An open face of β-strands, rich in serine, glycine and amide side chains and edged by loops and a few charges, offers a binder little obvious grease to hold. The chemical problem is to cover its scattered nonpolar patches without burying polar groups that have no partner. The target presenting this face is a DUF306 domain-containing protein from Bacteroides, possibly one domain of it, and the binder is a nanobody.

Target: MKKVSILIFTFCLILSSCATSKRAQQEVSITATQWKLITVATSSKELKPSEENPVTLKIENNQASGNSGCNYFSGPVELKEKSLKFGDLASTRKYCMESMEIENAVLKALSETDNYRIKDNKLELRKGSQTLATFAIAN

Starting nanobody: QVQLQESGGGLVQPGGSLRLSCAASGDVSSIVLLGWYRQSPGKQRELVATIAGEDGPNHVYSVKGRFTISRENAKNAWYLQMNSLKPEDTGVYYCHALYHNFPQSWGQGTQVTVSS

Modelled complex:
Amino acid sequence: MKKVSILIFTFCLILSSCATSKRAQQEVSITATQWKLITVATSSKELKPSEENPVTLKIENNQASGNSGCNYFSGPVELKEKSLKFGDLASTRKYCMESMEIENAVLKALSETDNYRIKDNKLELRKGSQTLATFAIAN
Amino acid sequence: QVQLQESGGGLVQPGGSLRLSCAASGDVSSIVLLGWYRQSPGKQRELVATIAGEDGPNHVYSVKGRFTISRENAKNAWYLQMNSLKPEDTGVYYCHALYHNFPQSWGQGTQVTVSS
């Protein structure tokens, strides 16, 4: 009686721990995570941001915010399952000669995004099956 | 963070005008973007107008030509002047502040209803 009950209880606890660990490892979410750009695609090449001027993105409460290399931005986002669409973005309007190419590419990628995928703790912004931009967790 | 409070909403006939006000309490010194958003019935929230949070070369930007955003730094307030209102402008209007390093503040919303 007691030995069999203890063994069953211990086995259930072990299974619960494994399930908890797997769930914790799988809980990278697009929302509430600070994202930092790795690459953004253009028609001819991929661009990487400079280390001095990181490109960032955060999505929370159907709002996107971040820095596109030179300018702060914020605006509405529609998020439903894997569907992702950025609305019109408010931005500051600084001119930063060194950052304009990356900023233009980033803003274009945001405007064209219709879905996303998280793979290997990286966020991919996508149009159909095409990856437009890839982000890492910022910290 | 800063608390934001909207006022000035209400019922108005088509062609009328309203002026929405947003009052901020607390430290506003790190705000980089100020704005107004709206959510119409059955639609997602959309940007209406934005203005830079600090003085400088940043520009006023309005998505709707009938609407003008302005700010009054002495009162920690910004405003949305809405003219020539149409039924499609009906919705809840929210003021918004984006801070350096991406904290955000939202007001509670004020209802604007345009109907005859």

All structures and outcomes here are computed, and none has been confirmed by experiment. Residues are numbered sequentially along each chain, not by an antibody scheme. Each trial makes replacements in the reference, the best design so far, and is compared with it.

Given A52E, the model would expect binding that is essentially unaltered. In CDR2, A52 has no steady contact, whereas E52 lies against target T92 and hydrogen-bonds to the backbone of target R93. Binder Q104 also gains a hydrogen bond to target S65, while binder L33 loses target F73. Gains and losses may cancel, and the reference stays.

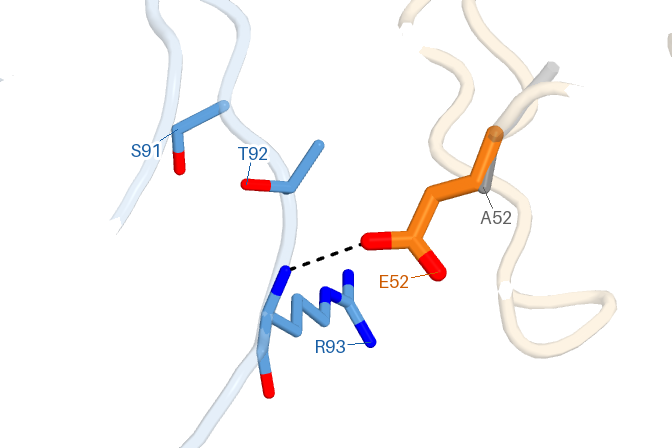
A52E beside target S91, T92 and R93, with the old side chain gray, the new one orange and target residues blue. Only one of the repeated predictions is pictured each time, with dashes for its possible hydrogen bonds; only those that persist from model to model count as bonds in the text.

If the binder is given L33Y/T50L/L98I/Q104M, it will likely bind the target far worse. In the reference, L33 of CDR1 rests on target F73 and A90 to T92, T50 of CDR2 covers target A90, and L98 and Q104 of CDR3 only graze the strands. The variant cannot be placed with confidence, so no new contacts can be read and no single replacement can be blamed.

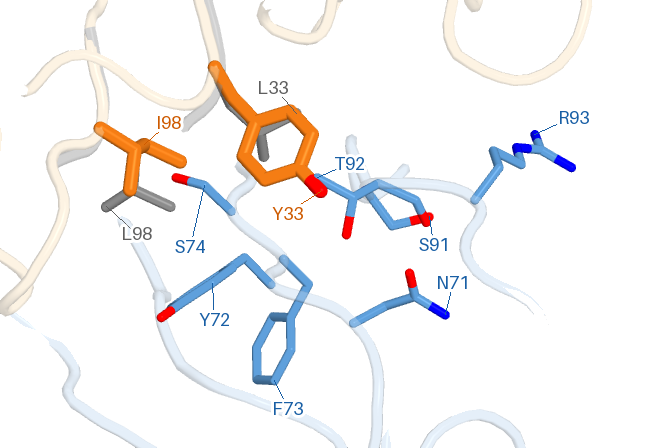
L33Y and L98I, laid onto the reference pose, with target N71 to S74 and S91 to R93.

The replacement F102T is predicted to make the binder's hold much looser. F102 in CDR3 spreads over target T56, G66, N67 and Y72. Threonine touches target S65 and G66 and hydrogen-bonds to Q34, but leaves Y72, and framework R45 loses its hydrogen bonds to target N61 to Q63. A small polar side chain probably cannot make up for the nonpolar cover of the ring.

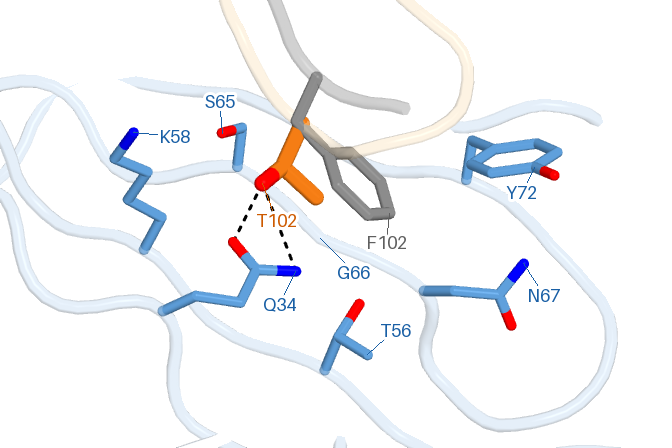
F102T with target Q34, T56, K58, S65, G66, N67 and Y72.

The interface after P57N is plausibly as stable as before. Neither proline nor asparagine at this CDR2 position makes steady contact with the target. The hydrogen bond from binder Q104 to target S65 reappears without evident benefit, and the reference is unchanged.

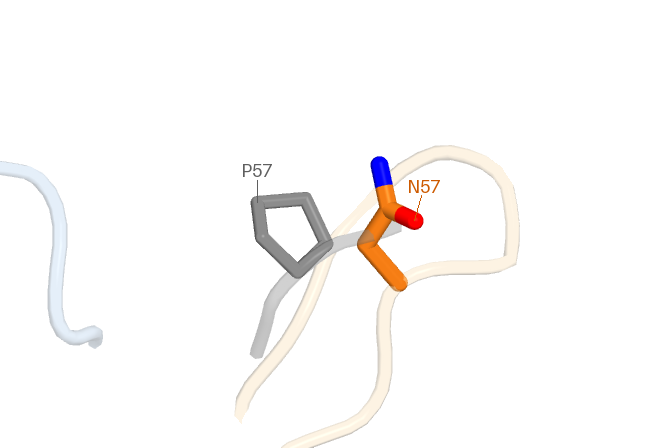
P57N, with the old binder laid onto the new pose and no target residue near enough to draw.

The P103D variant is scored as beneficial to predicted binding and becomes the reference. The contacts do not explain this: neither residue at this CDR3 position touches the target steadily, and binder H100 loses a hydrogen bond to target Y72. Removing proline may let the loop settle differently, or the new charge may act at a distance.

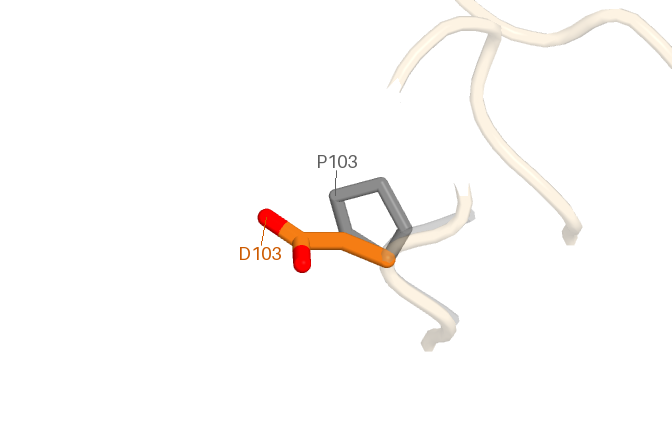
P103D, with no target residue near enough to draw.

L33V/H100R gives a much worse predicted binder. It alters both L33, on target F73 and the A90 to T92 loop, and CDR3 residue H100, which lies against target Y72 and hydrogen-bonds to it through the backbone. No reliable arrangement of the complex emerges, and this trial alone cannot separate the effects.

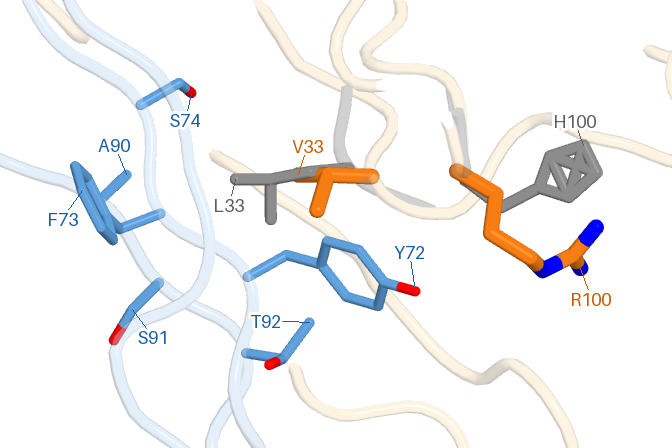
L33V and H100R with target Y72 to S74 and A90 to T92.

Given L98A, the model would expect greatly diminished binding. L98 only brushes target S65 and Y72 to S74, and alanine retains just a faint contact with S74. New contacts between binder Q104 and target Q63 do not compensate. The leucine may fill space over the strands or support CDR3, roles that its light contacts would understate.

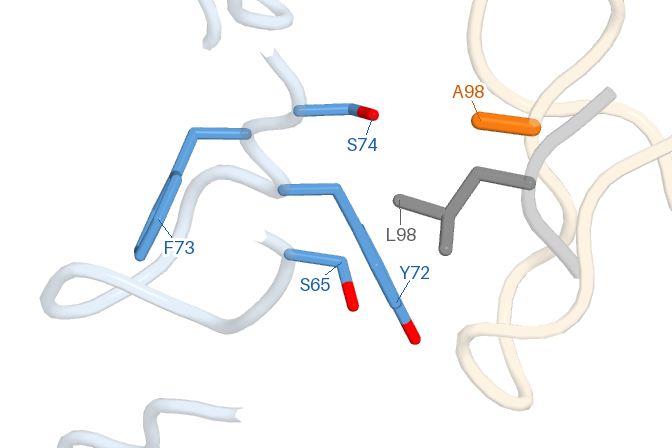
L98A with target S65, Y72, F73 and S74.

If the binder carries L33W, it will likely bind far worse. Leucine fits against target F73 and A90 to T92, while tryptophan leaves the model without a dependable complex. The rigid indole is probably too large for this space, which suggests that tyrosine here may have contributed to the earlier loss.

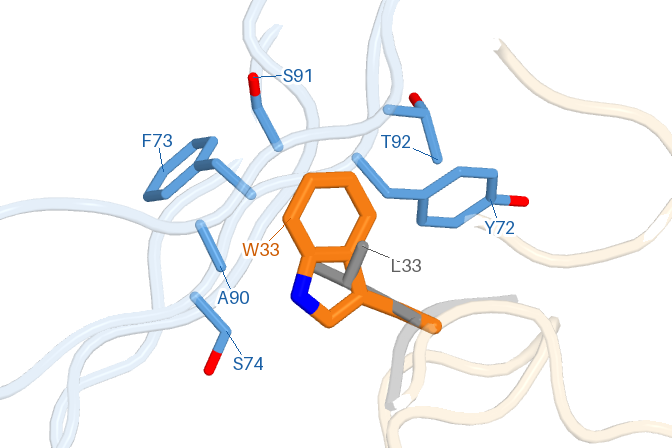
L33W, laid onto the reference pose, with target Y72 to S74 and A90 to T92.

With L33M/G53A/F102L/Q104H, the predicted hold is tighter, and this variant becomes the reference. M33 keeps target F73, A90 and S91 and exchanges T92 for Y72, while A53 in CDR2, like the glycine, makes no steady contact. L102 retains target G66 and Y72, adds Q34, K58 and S65, and forms a backbone hydrogen bond to S65. H104 turns a glancing contact into packing on target Q63 and a hydrogen bond to S65. Closer CDR3 contact may outweigh the losses at framework Q44 and R45, though no replacement is isolated.

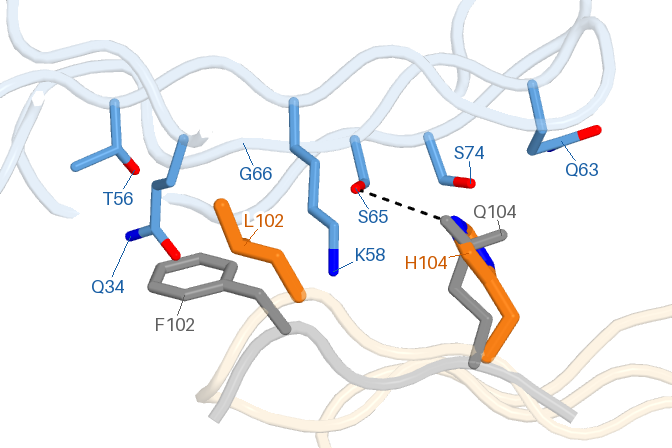
F102L and Q104H with target Q34, T56, K58, Q63, S65, G66 and S74.

The interface after A52E/H100R is plausibly more stable, and both replacements are carried forward. E52 again meets target T92 and the R93 backbone, and R100 lies on target Y72 as histidine did, a pairing that suits a flat guanidinium group. Binder R45 regains its bond to the target N61 backbone, while M33 leaves Y72. Since A52E alone was neutral in the starting design, the gain could come from arginine, the pair or the altered background. Arginine is evidently tolerated here, which casts suspicion on valine in L33V/H100R.

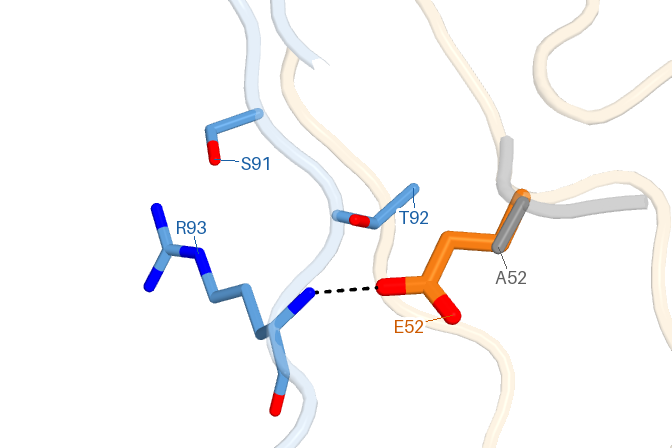
A52E with target S91, T92 and R93.

The L98V variant is scored as detrimental to predicted binding. Valine still grazes target S65 and S74 but no longer reaches Y72 or F73. Contacts shift elsewhere: binder M33 and Y61 gain some, while framework Y37, R45 and L47 lose some. As with alanine, a side chain shorter than leucine seems to leave this region underfilled.

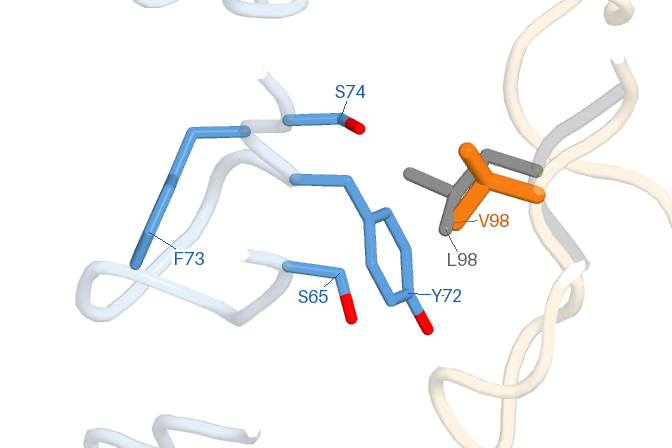
L98V with target S65, Y72, F73 and S74.

M33V yields a far worse binder in the model. Methionine rests on target A90 and S91, whereas valine makes only marginal contact with Y72 and T92. Binder R100 also loses target Y72, and binder L47 loses target D88. The short, β-branched side chain probably cannot span the gap, consistent with the L33V/H100R result.

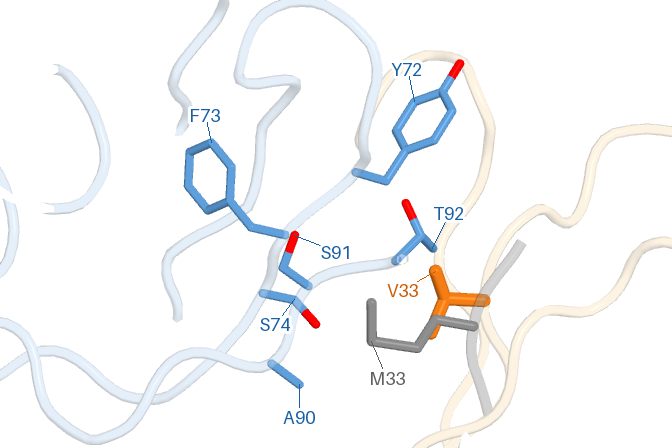
M33V with target Y72 to S74 and A90 to T92.

Given M33L, the model would expect about the same binding, so methionine stays. Leucine keeps target S91 and trades A90 for F73 and T92. Medium-length aliphatic side chains appear interchangeable here, making L33M an unlikely source of the earlier gain.

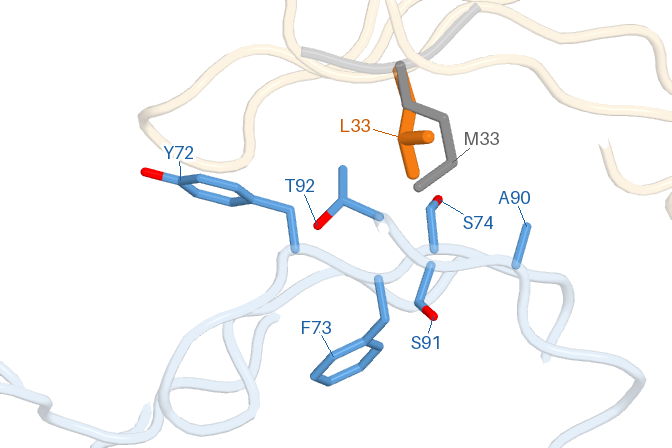
M33L with target Y72 to S74 and A90 to T92.

If the binder is given V32T/T50W/E52G/L98I, it will likely bind much worse. T32 in CDR1 stays on target Y72, W50 keeps A90 and bonds to the S91 backbone, and I98 presses on S65 and S74. G52 gives up the bond to the target R93 backbone, which binder D55 takes over, and binder H59 loses R93. Bulk at position 50 or branching at 98 may disturb the fit, but the contacts do not identify a cause.

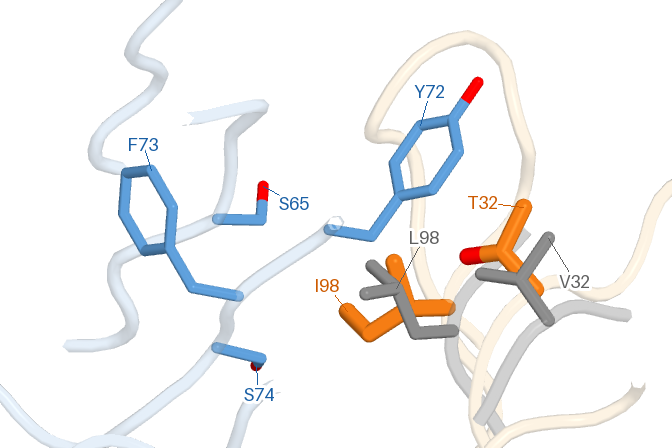
L98I and V32T with target S65, Y72, F73 and S74.

The replacements R100K/H104R make the predicted hold looser. K100 scarcely reaches target Y72. R104 keeps target Q63 but exchanges the S65 hydrogen bond for bonds to S74 and the A64 backbone, while binder Y37 shifts from target Q63 and G75 to S74. Weaker cover of Y72 or crowding by the longer R104 could each be responsible.

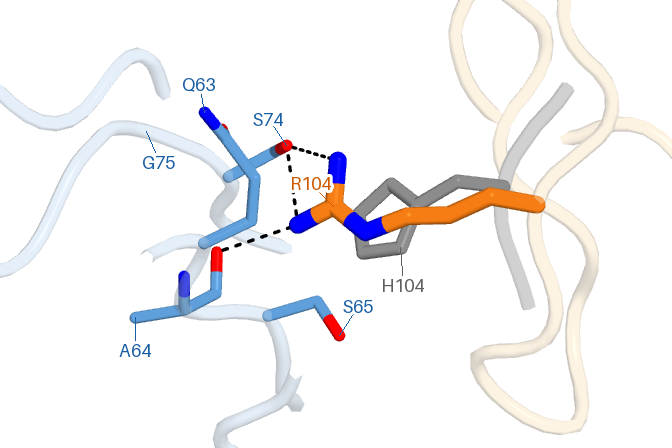
H104R with target Q63, A64, S65, S74 and G75.

The best design overall is the reference reached with A52E/H100R. It carries L33M/A52E/G53A/H100R/F102L/P103D/Q104H and is predicted to bind far better than the start. Its confidently modelled interface includes a salt bridge from binder D103 to target K58, not seen when that replacement was introduced.

Final nanobody: QVQLQESGGGLVQPGGSLRLSCAASGDVSSIVMLGWYRQSPGKQRELVATIEAEDGPNHVYSVKGRFTISRENAKNAWYLQMNSLKPEDTGVYYCHALYRNLDHSWGQGTQVTVSS

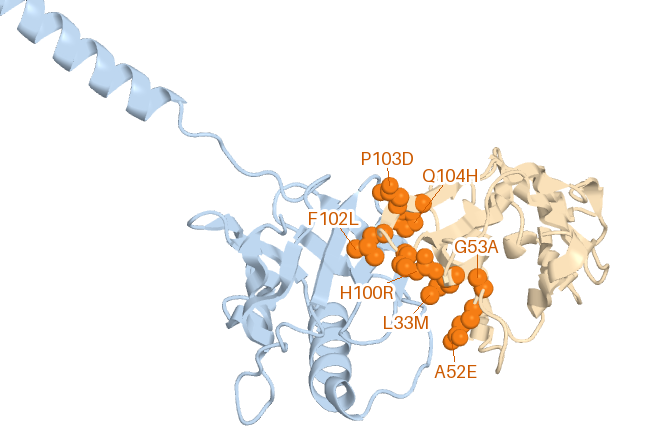
The whole final complex, with the target pale blue, the binder pale orange and the side chains that differ from the start as orange spheres.

The predictions favor well-fitted nonpolar side chains at three binder positions: leucine or methionine at 33 against the target loop around S91, leucine at 98 over the strands, and leucine or phenylalanine at 102 across target G66 and Y72. Around these, they favor aspartate at 103 near target K58. Arginine at 100 on target Y72, histidine at 104 by Q63 and S65, and glutamate at 52 by the R93 backbone are supported only in combination. Framework Y37, Q44, R45, L47 and W106 complete the modelled interface but were never varied. The predictions argue against valine or large aromatics at 33, shorter side chains at 98, threonine at 102 and the R100K/H104R pair, and they suggest that an added hydrogen bond does not repay lost packing.